Side-chain swaps in a nanobody modelled against a fungal AB hydrolase-1 domain

The target was an AB hydrolase-1 domain-containing protein from leotiomyceta.

Target sequence: MALKTFPDVSKRIYVSDETSYAYVSIPPAYQGKPTVLLLHGFPSSSWDWRHIIVRLKKAGYGIIAPDLLGYGDSDKPVELEDYAMKRMCRHIVEILDEEGLDKCVGVAHDCNRRI

Starting nanobody, numbered sequentially rather than by an antibody scheme: QVQLQESGGGLVQAGGSLRLSCAASGSTDSINAMGWYRQAPGKEREFVAGIYRSGSAYYADSVKGRFTISRDNAKNTVYLQMNSLKPEDTAVYYCAVRLRGVYNLRPREPPAYQYWGQGTQVTVSS

Here is the predicted structure of the unmutated complex.
């Protein structure tokens, strides 16, 4: 729940098809640090990353941690076809475009596994 | 400061094709998306097509399948290939640029765009 858990470093945007996403957006502390994209497991939200975000920020990394479609502060369409993987991947690319990121380090979390 | 230079408008018969170009210059590093709007006489300016730096493209329903937007990031130039033109496509076509950091605004709405070209006339004769 990016906007509720991290209100001072979170944003809401509309992607090209008008779907709304909330995400944590923390720039890197200096130009040589990469940005980490944190993709939460299901059922969950960016809240799963709350401790990792603190550690990565302290180390100077950039962080993008979206609430995935259907979760947290992002849109929750009711139709299953709105959750097609290709569509959701396109949405993530458009979030990265908004932040000016051509490259990032991706981290995914299985909700049944420890970080 | 972003400056936009449009070209490629003109008169064409229905069923024909035109290609519009728009070159961006100045402070182009912060450009998130580039797009095209059009305004027919007596109508509101309407969204036609947009494209992100990544190449992700999106279209108004009225032009899907007929128009193709593309982008050359090295030249900061956007193109609109307009095929199967109809008389209702007659309008002034405007290039527009959206900068990063424009939050809580819908990407197809004019307030989301900070820089606009002067427009180029497209006239489709029947």
């Amino acid at each position: 729940m990016a906007l509720k858990t991290f209100p001072d470093v979170s944003k809401r945007i509309y992607v090209s098809d008008e779907t709304s996403y909330a995400y944590v957006s923390i720039p890197p502390a200096y130009q040589g640090k990469p940005t980490v994209l944190l993709l939460h497991g299901f059922p969950s939200s960016s809240w799963d990353w709350r401790h990792i975000i603190v550690r990565l920020k302290k180390a100077g990394y950039g962080i993008i941690a979206p609430d995935l479609l259907g979760y947290g502060d992002s849109d929750k369409p009711v139709e299953l076809e709105d959750y097609a993987m290709k569509r959701m991947c396109r949405h993530i690319v458009e979030i990265l475009d908004e932040e000016g990121l051509d490259k990032c380090v991706g981290v995914a979390h299985d909700c049944n596994r420890r970080i | 400061q972003v400056q936009l230079q449009e070209s490629g408008g003109g008169l064409v018969q229905a069923g024909g094709s035109l290609r519009l170009s728009c070159a961006a210059s100045g402070s182009t590093d912060s450009i998130n998306a580039m797009g095209w709007y059009r305004q027919a006489p007596g109508k509101e300016r309407e969204f036609v097509a947009g494209i992100y730096r990544s190449g992700s493209a999106y279209y108004a329903d009225s032009v899907k399948g007929r128009f193709t937007i593309s982008r050359d990031n090295a030249k900061n130039t956007v193109y609109l290939q307009m095929n199967s033109l109809k008389p209702e496509d007659t309008a002034v076509y405007y290039c527009a640029v959206r900068l990063r950091g424009v939050y809580n605004l819908r990407p197809r709405e004019p307030p989301a765009y900070q820089y606009w070209g002067q427009g180029t006339q497209v006239t489709v004769s029947s």

All structures were computed, and the effect of each swap was inferred from a predicted interface rather than measured.

The first trial, p.Arg100Met + p.Asn104Tyr in CDR3, was predicted to boost binding and became the running best. Arg100 had rested against target Glu98 and Gly100, whereas methionine kept only Gly100. Position 104 grazed target Arg12 and Tyr14 both before and after, and binder Tyr103 lost a hydrogen bond to target Lys11. These contacts did not explain the gain.

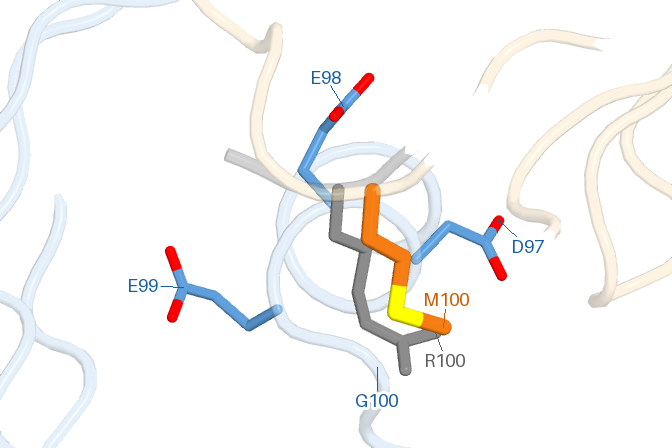
The p.Arg100Met swap near target Glu98 and Gly100, with the old side chain gray, the new one orange and target residues blue. Throughout, dashed lines are the polar contacts of just the one model drawn; the text counts only contacts that most of the models share.

With p.Tyr103Val in CDR3, predicted binding was essentially unchanged, and the running best kept tyrosine. Valine preserved the packing against target Lys11 and Ile13, reached Glu98 and formed a main-chain hydrogen bond with Tyr14. A smaller hydrophobic residue apparently sufficed on this target strand.

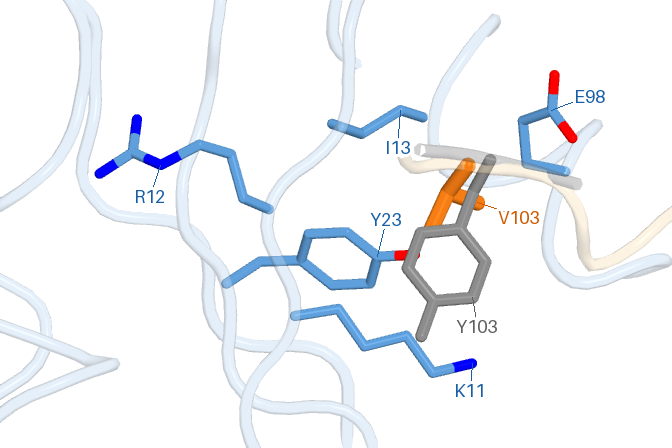
The p.Tyr103Val swap beside target Lys11, Ile13 and Glu98.

At the same position, p.Tyr103Asp came out behind in the prediction and was dropped. Aspartate still touched target Lys11 but lost Ile13, probably because a short, charged side chain is a poor partner for a hydrocarbon one. Binder Glu109 also came close to the like charge of target Glu18.

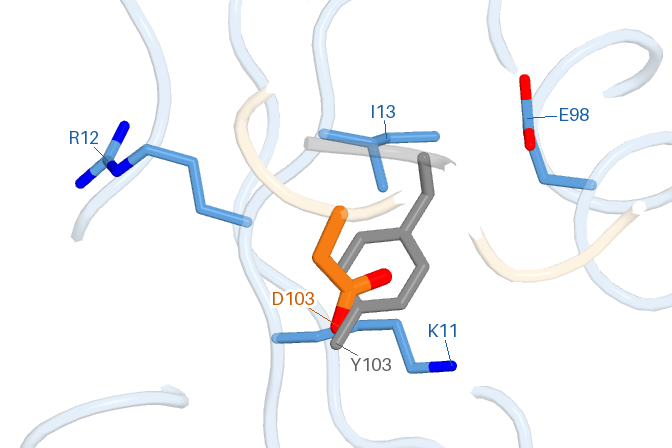
The p.Tyr103Asp swap near target Lys11 and Ile13.

The CDR3 swap p.Arg98Lys was expected to enhance affinity and joined the running best. Lysine retained the salt bridge to target Glu98. Binder Gly101 gained a backbone hydrogen bond to that glutamate, and Arg53 settled against target Asp97 and Gly100. The slimmer cation may have let the loops sit closer.

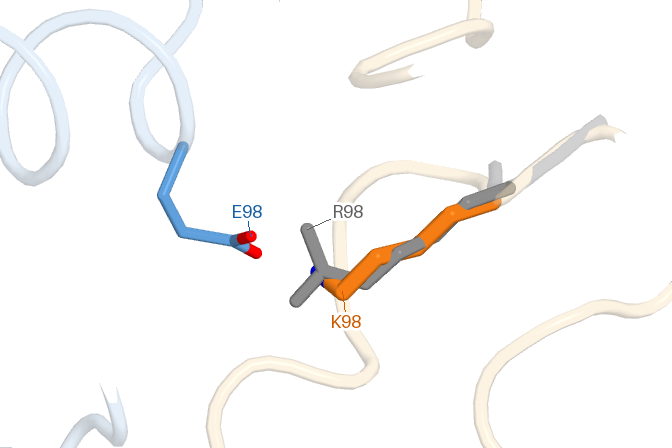
The p.Arg98Lys swap facing target Glu98.

The modelled interaction became much weaker with p.Tyr58Arg + p.Tyr104Asn + p.Leu105Phe + p.Arg108His, and the set was discarded. Tyr58 of CDR2 had lain against target Ser16, and Arg108 of CDR3 had hydrogen bonded to that serine's backbone, while positions 104 and 105 were peripheral. The variant could not be placed reliably. Disturbing both Ser16 contacts was a plausible cause, although no swap was isolated.

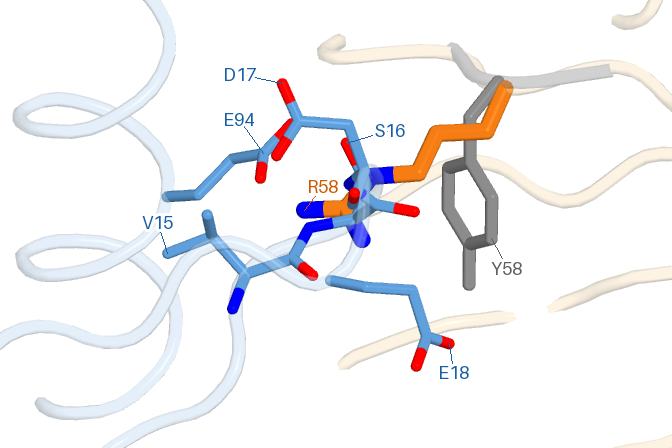
The p.Tyr58Arg swap near target Ser16, with the variant laid onto the earlier design's pose.

On its own, p.Gly101Gln was predicted to be severely damaging and was not kept. This CDR3 glycine had bonded through its backbone to target Glu98, and the variant had no dependable binding position. A side chain may have crowded the approach or disfavored a backbone shape open to glycine.

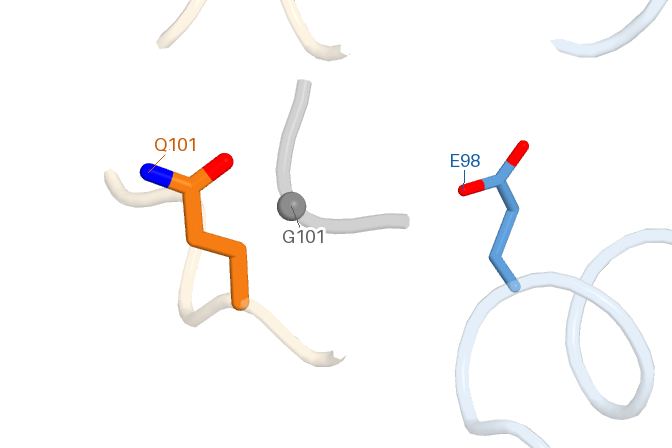
The p.Gly101Gln swap next to target Glu98.

The swap p.Tyr103Arg fell far behind in the prediction, so tyrosine stayed. Arginine brought a positive charge up against target Lys11 and lost tyrosine's contacts with Ile13, Tyr14 and Glu98. The bond from binder Gly101 to target Glu98 also disappeared. Together with valine and aspartate, this suggested that position 103 needed hydrophobic packing, with repulsion an added cost for arginine.

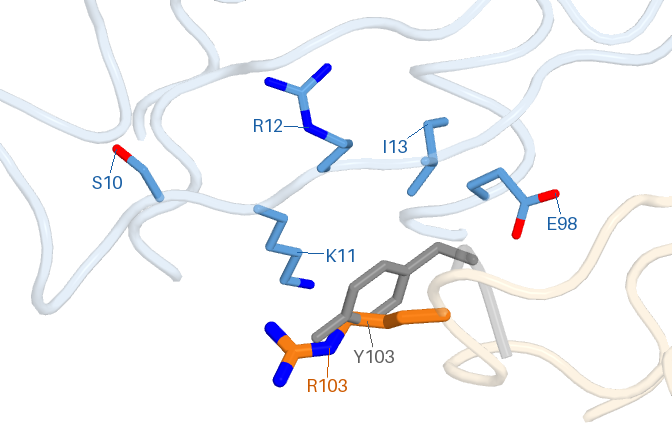
The p.Tyr103Arg swap beside target Lys11 and Ile13.

In CDR2, p.Tyr52Arg was expected to reduce affinity sharply and was rejected. Tyrosine had spanned target Ser16 and the helix residues Glu94 and Asp97, but the arginine variant yielded no trustworthy complex. Despite the nearby acids, a flexible cation apparently could not replace the broad ring.

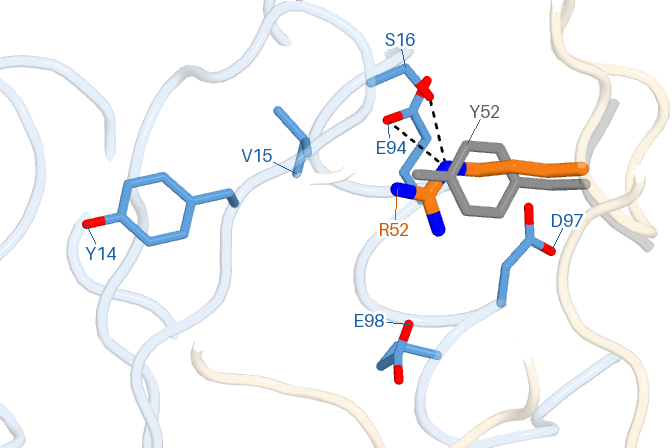
The p.Tyr52Arg swap among target Ser16, Glu94 and Asp97.

The combination p.Asn32Ser + p.Tyr103Ala + p.Tyr104Arg + p.Arg106Gln was predicted to diminish binding greatly and was set aside. Ser32 in CDR1 preserved the hydrogen bond to target Glu98, and position 104 remained marginal. However, Ala103 no longer reached target Lys11, Gln106 lacked arginine's salt bridge to Glu18, and binder Gly101 lost its bond to target Glu98. These losses may have accumulated.

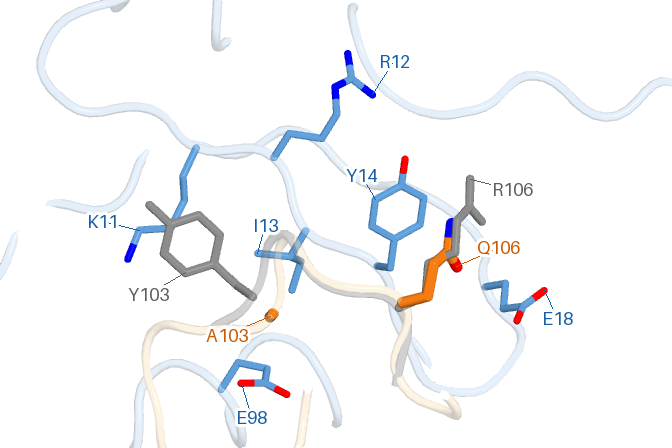
The p.Tyr103Ala + p.Arg106Gln swaps near target Lys11, Ile13, Tyr14 and Glu18.

The prediction put p.Asn32His far behind the running best, which retained asparagine. Its amide had hydrogen bonded to target Glu98, whereas the histidine variant could not be positioned with confidence. Since serine had also made that bond, the bulkier ring may have fitted poorly.

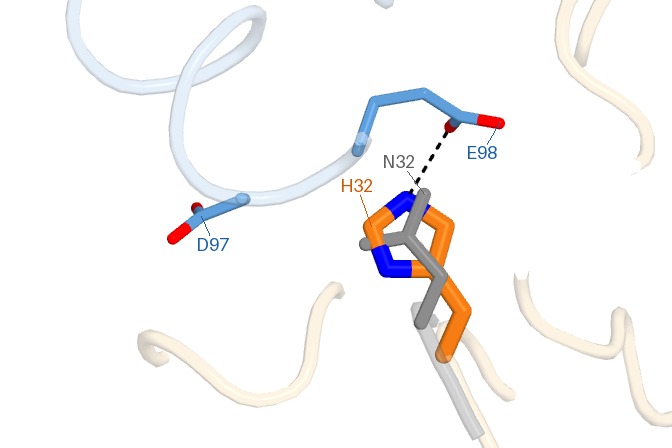
The p.Asn32His swap near target Asp97 and Glu98.

With p.Tyr52Ile + p.Met100Leu, the modelled interaction weakened markedly, and neither swap was retained. No reliable arrangement replaced the packing of Tyr52 on target Ser16, Glu94 and Asp97, or of Met100 on target Gly100. The earlier arginine result pointed toward loss of the ring, but leucine could also have contributed.

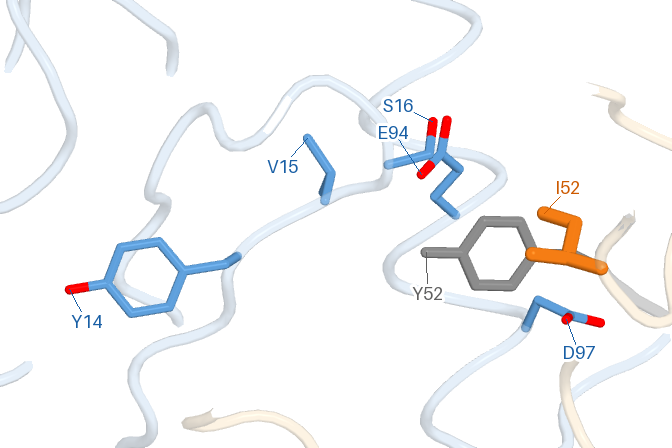
The p.Tyr52Ile swap near target Ser16, Glu94 and Asp97.

The single CDR3 swap p.Arg106Phe was predicted to be highly damaging and was abandoned. Arginine had lain against target Tyr14 and formed a salt bridge with Glu18; the variant had no credible placement. A rigid, nonpolar ring perhaps suited this partly acidic patch less than a flexible cation did.

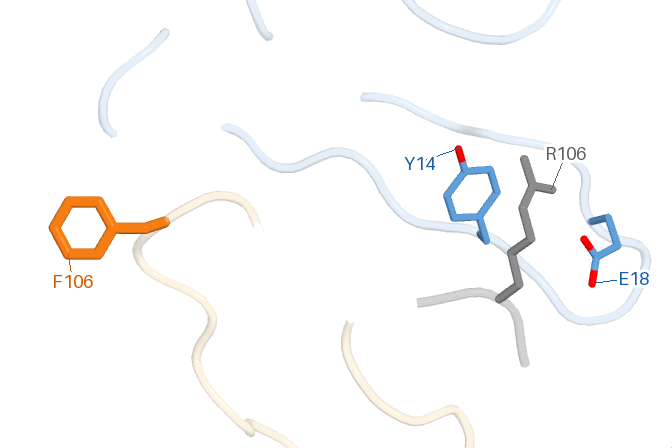
The p.Arg106Phe swap by target Tyr14 and Glu18, with the variant laid onto the earlier design's pose.

A large drop in affinity was expected for p.Arg53Lys + p.Ala57His + p.Gly101Ile + p.Tyr104Gly, which was not adopted. Arg53 in CDR2 had formed a salt bridge with target Asp102, Ala57 had grazed Arg90, and Tyr104 had been peripheral. The new complex was too uncertain to interpret. Replacing binder Gly101 might have been enough, given the glutamine result.

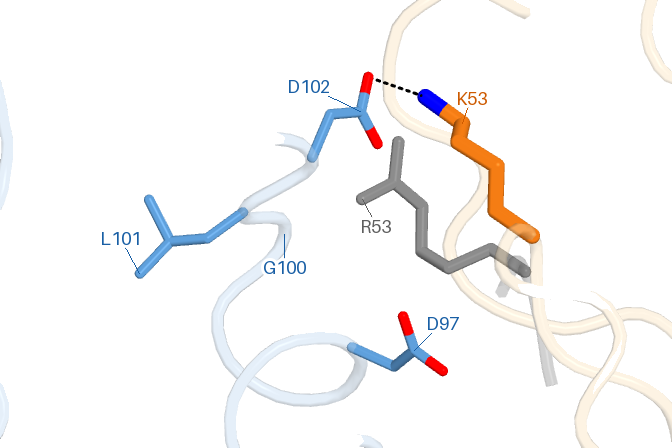
The p.Arg53Lys swap near target Asp97, Gly100 and Asp102.

The set p.Asp29Ser + p.Ala33Ile + p.Arg53Tyr + p.Arg106Lys was predicted to be advantageous and became the running best. CDR1 positions 29 and 33 made no lasting target contact before or after. Tyr53 only brushed target Asp97 and Lys106 kept only Tyr14, so the salt bridges to Asp102 and Glu18 proved dispensable here. Meanwhile, binder Tyr52 gained a hydrogen bond to the backbone of target Ser16, Asn32 packed against target Asp97, and Met100 reached target Glu98, although Tyr103 lost its main-chain bond to target Tyr14. The benefit may have been indirect and could not be credited to one swap.

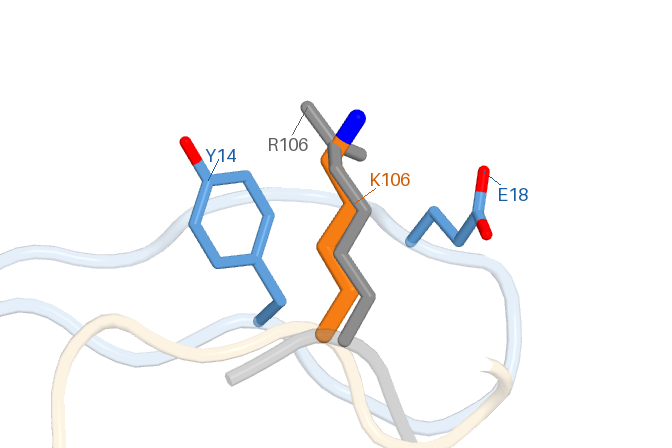
The p.Arg106Lys swap beside target Tyr14 and Glu18.

Next, p.Asn32Thr + p.Tyr53Asn + p.Gly101Asp + p.Arg108Gly came out far behind in the prediction and was discarded, with no convincing complex. Asn32 and Gly101 had both bonded to target Glu98, Arg108 had engaged Ser16 and Glu18, and Tyr53 had contributed little contact. Aspartate at 101 might have added repulsion from Glu98 to the cost of losing glycine, although the swaps were not separated.

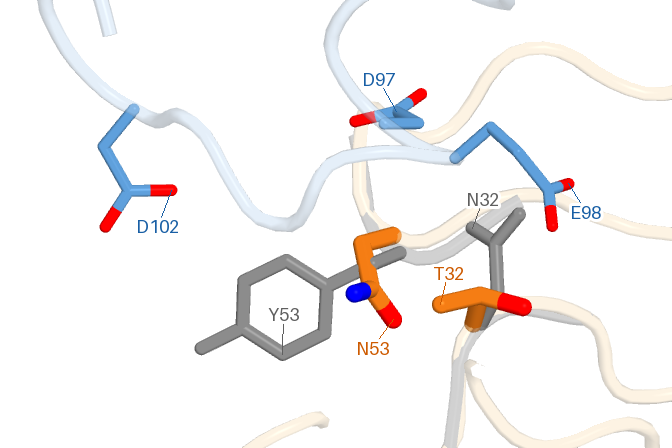
The p.Asn32Thr + p.Tyr53Asn swaps near target Asp97 and Glu98, with the variant laid onto the earlier design's pose.

The swaps p.Tyr52Phe + p.Tyr58Ile + p.Tyr103Glu + p.Lys106Tyr were predicted to diminish binding steeply and were not carried forward. Phe52, lacking a hydroxyl, lost the hydrogen bond to target Ser16 as well as the packing on Glu94 and Asp97. Ile58 scarcely reached Ser16, and Glu103 made no steady target contact. Binder Ser54 and Ser56 lost their bonds to target Asp97 and Arg90, respectively. New bonds, including one from Tyr106 to target Glu18, evidently did not compensate.

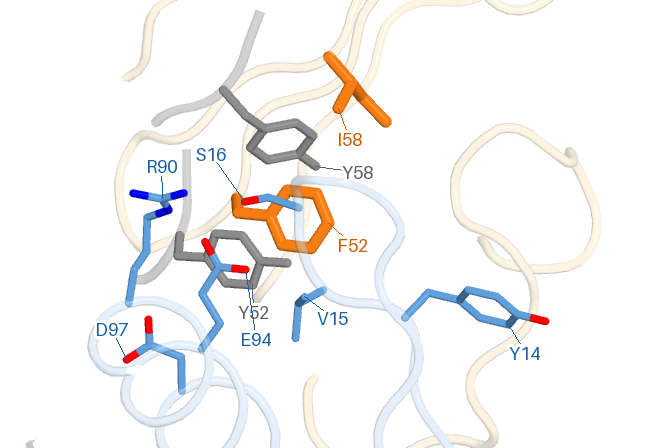
The p.Tyr52Phe + p.Tyr58Ile swaps near target Ser16, Glu94 and Asp97.

With p.Lys98Gln, the modelled interaction became far weaker, so lysine was retained. Neutral glutamine gave up the salt bridge and hardly touched target Glu98, and binder Met100 lost contact with that residue too. As arginine and lysine had both formed the bridge, positive charge appeared to be the requirement.

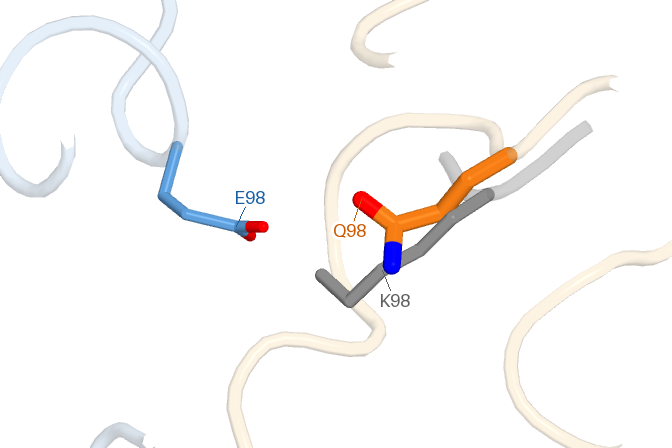
The p.Lys98Gln swap facing target Glu98.

The best design overall carried p.Asp29Ser + p.Ala33Ile + p.Arg53Tyr + p.Arg98Lys + p.Arg100Met + p.Asn104Tyr + p.Arg106Lys. It came out far ahead of the start in the prediction, with a moderately confident interface.

Final sequence: QVQLQESGGGLVQAGGSLRLSCAASGSTSSINIMGWYRQAPGKEREFVAGIYYSGSAYYADSVKGRFTISRDNAKNTVYLQMNSLKPEDTAVYYCAVKLMGVYYLKPREPPAYQYWGQGTQVTVSS

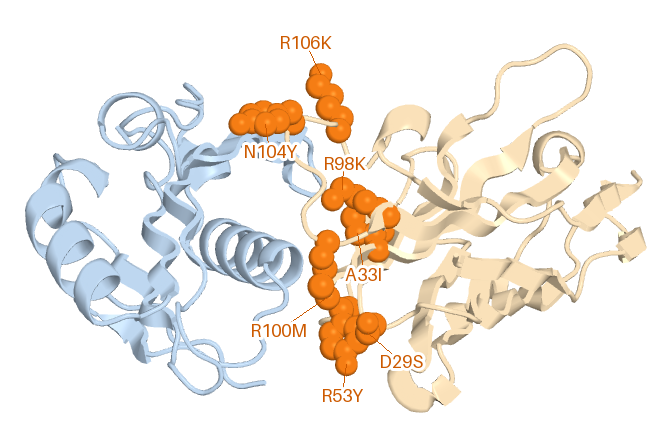
The whole final complex, with the target pale blue, the binder pale orange and side chains differing from the start as orange spheres.

The predictions favored a binder organized around target Glu98, with a cation at binder position 98, preferably lysine, a compact hydrogen-bonding residue such as asparagine at 32, and glycine at 101. They favored tyrosine at 52 to span target Ser16, Glu94 and Asp97, and a hydrophobic residue, tyrosine or valine, at 103 against Lys11 and Ile13. A flexible cation suited position 106 beside target Tyr14, even without a salt bridge. Binder Ser54 and Ser56 bonded to the target helix, and Tyr58 and Arg108 engaged target Ser16, although none was tested alone. The changes to avoid, according to these predictions, were a neutral residue at 98, a side chain at 101, either charge at 103, replacement of Tyr52, histidine at 32 and phenylalanine at 106.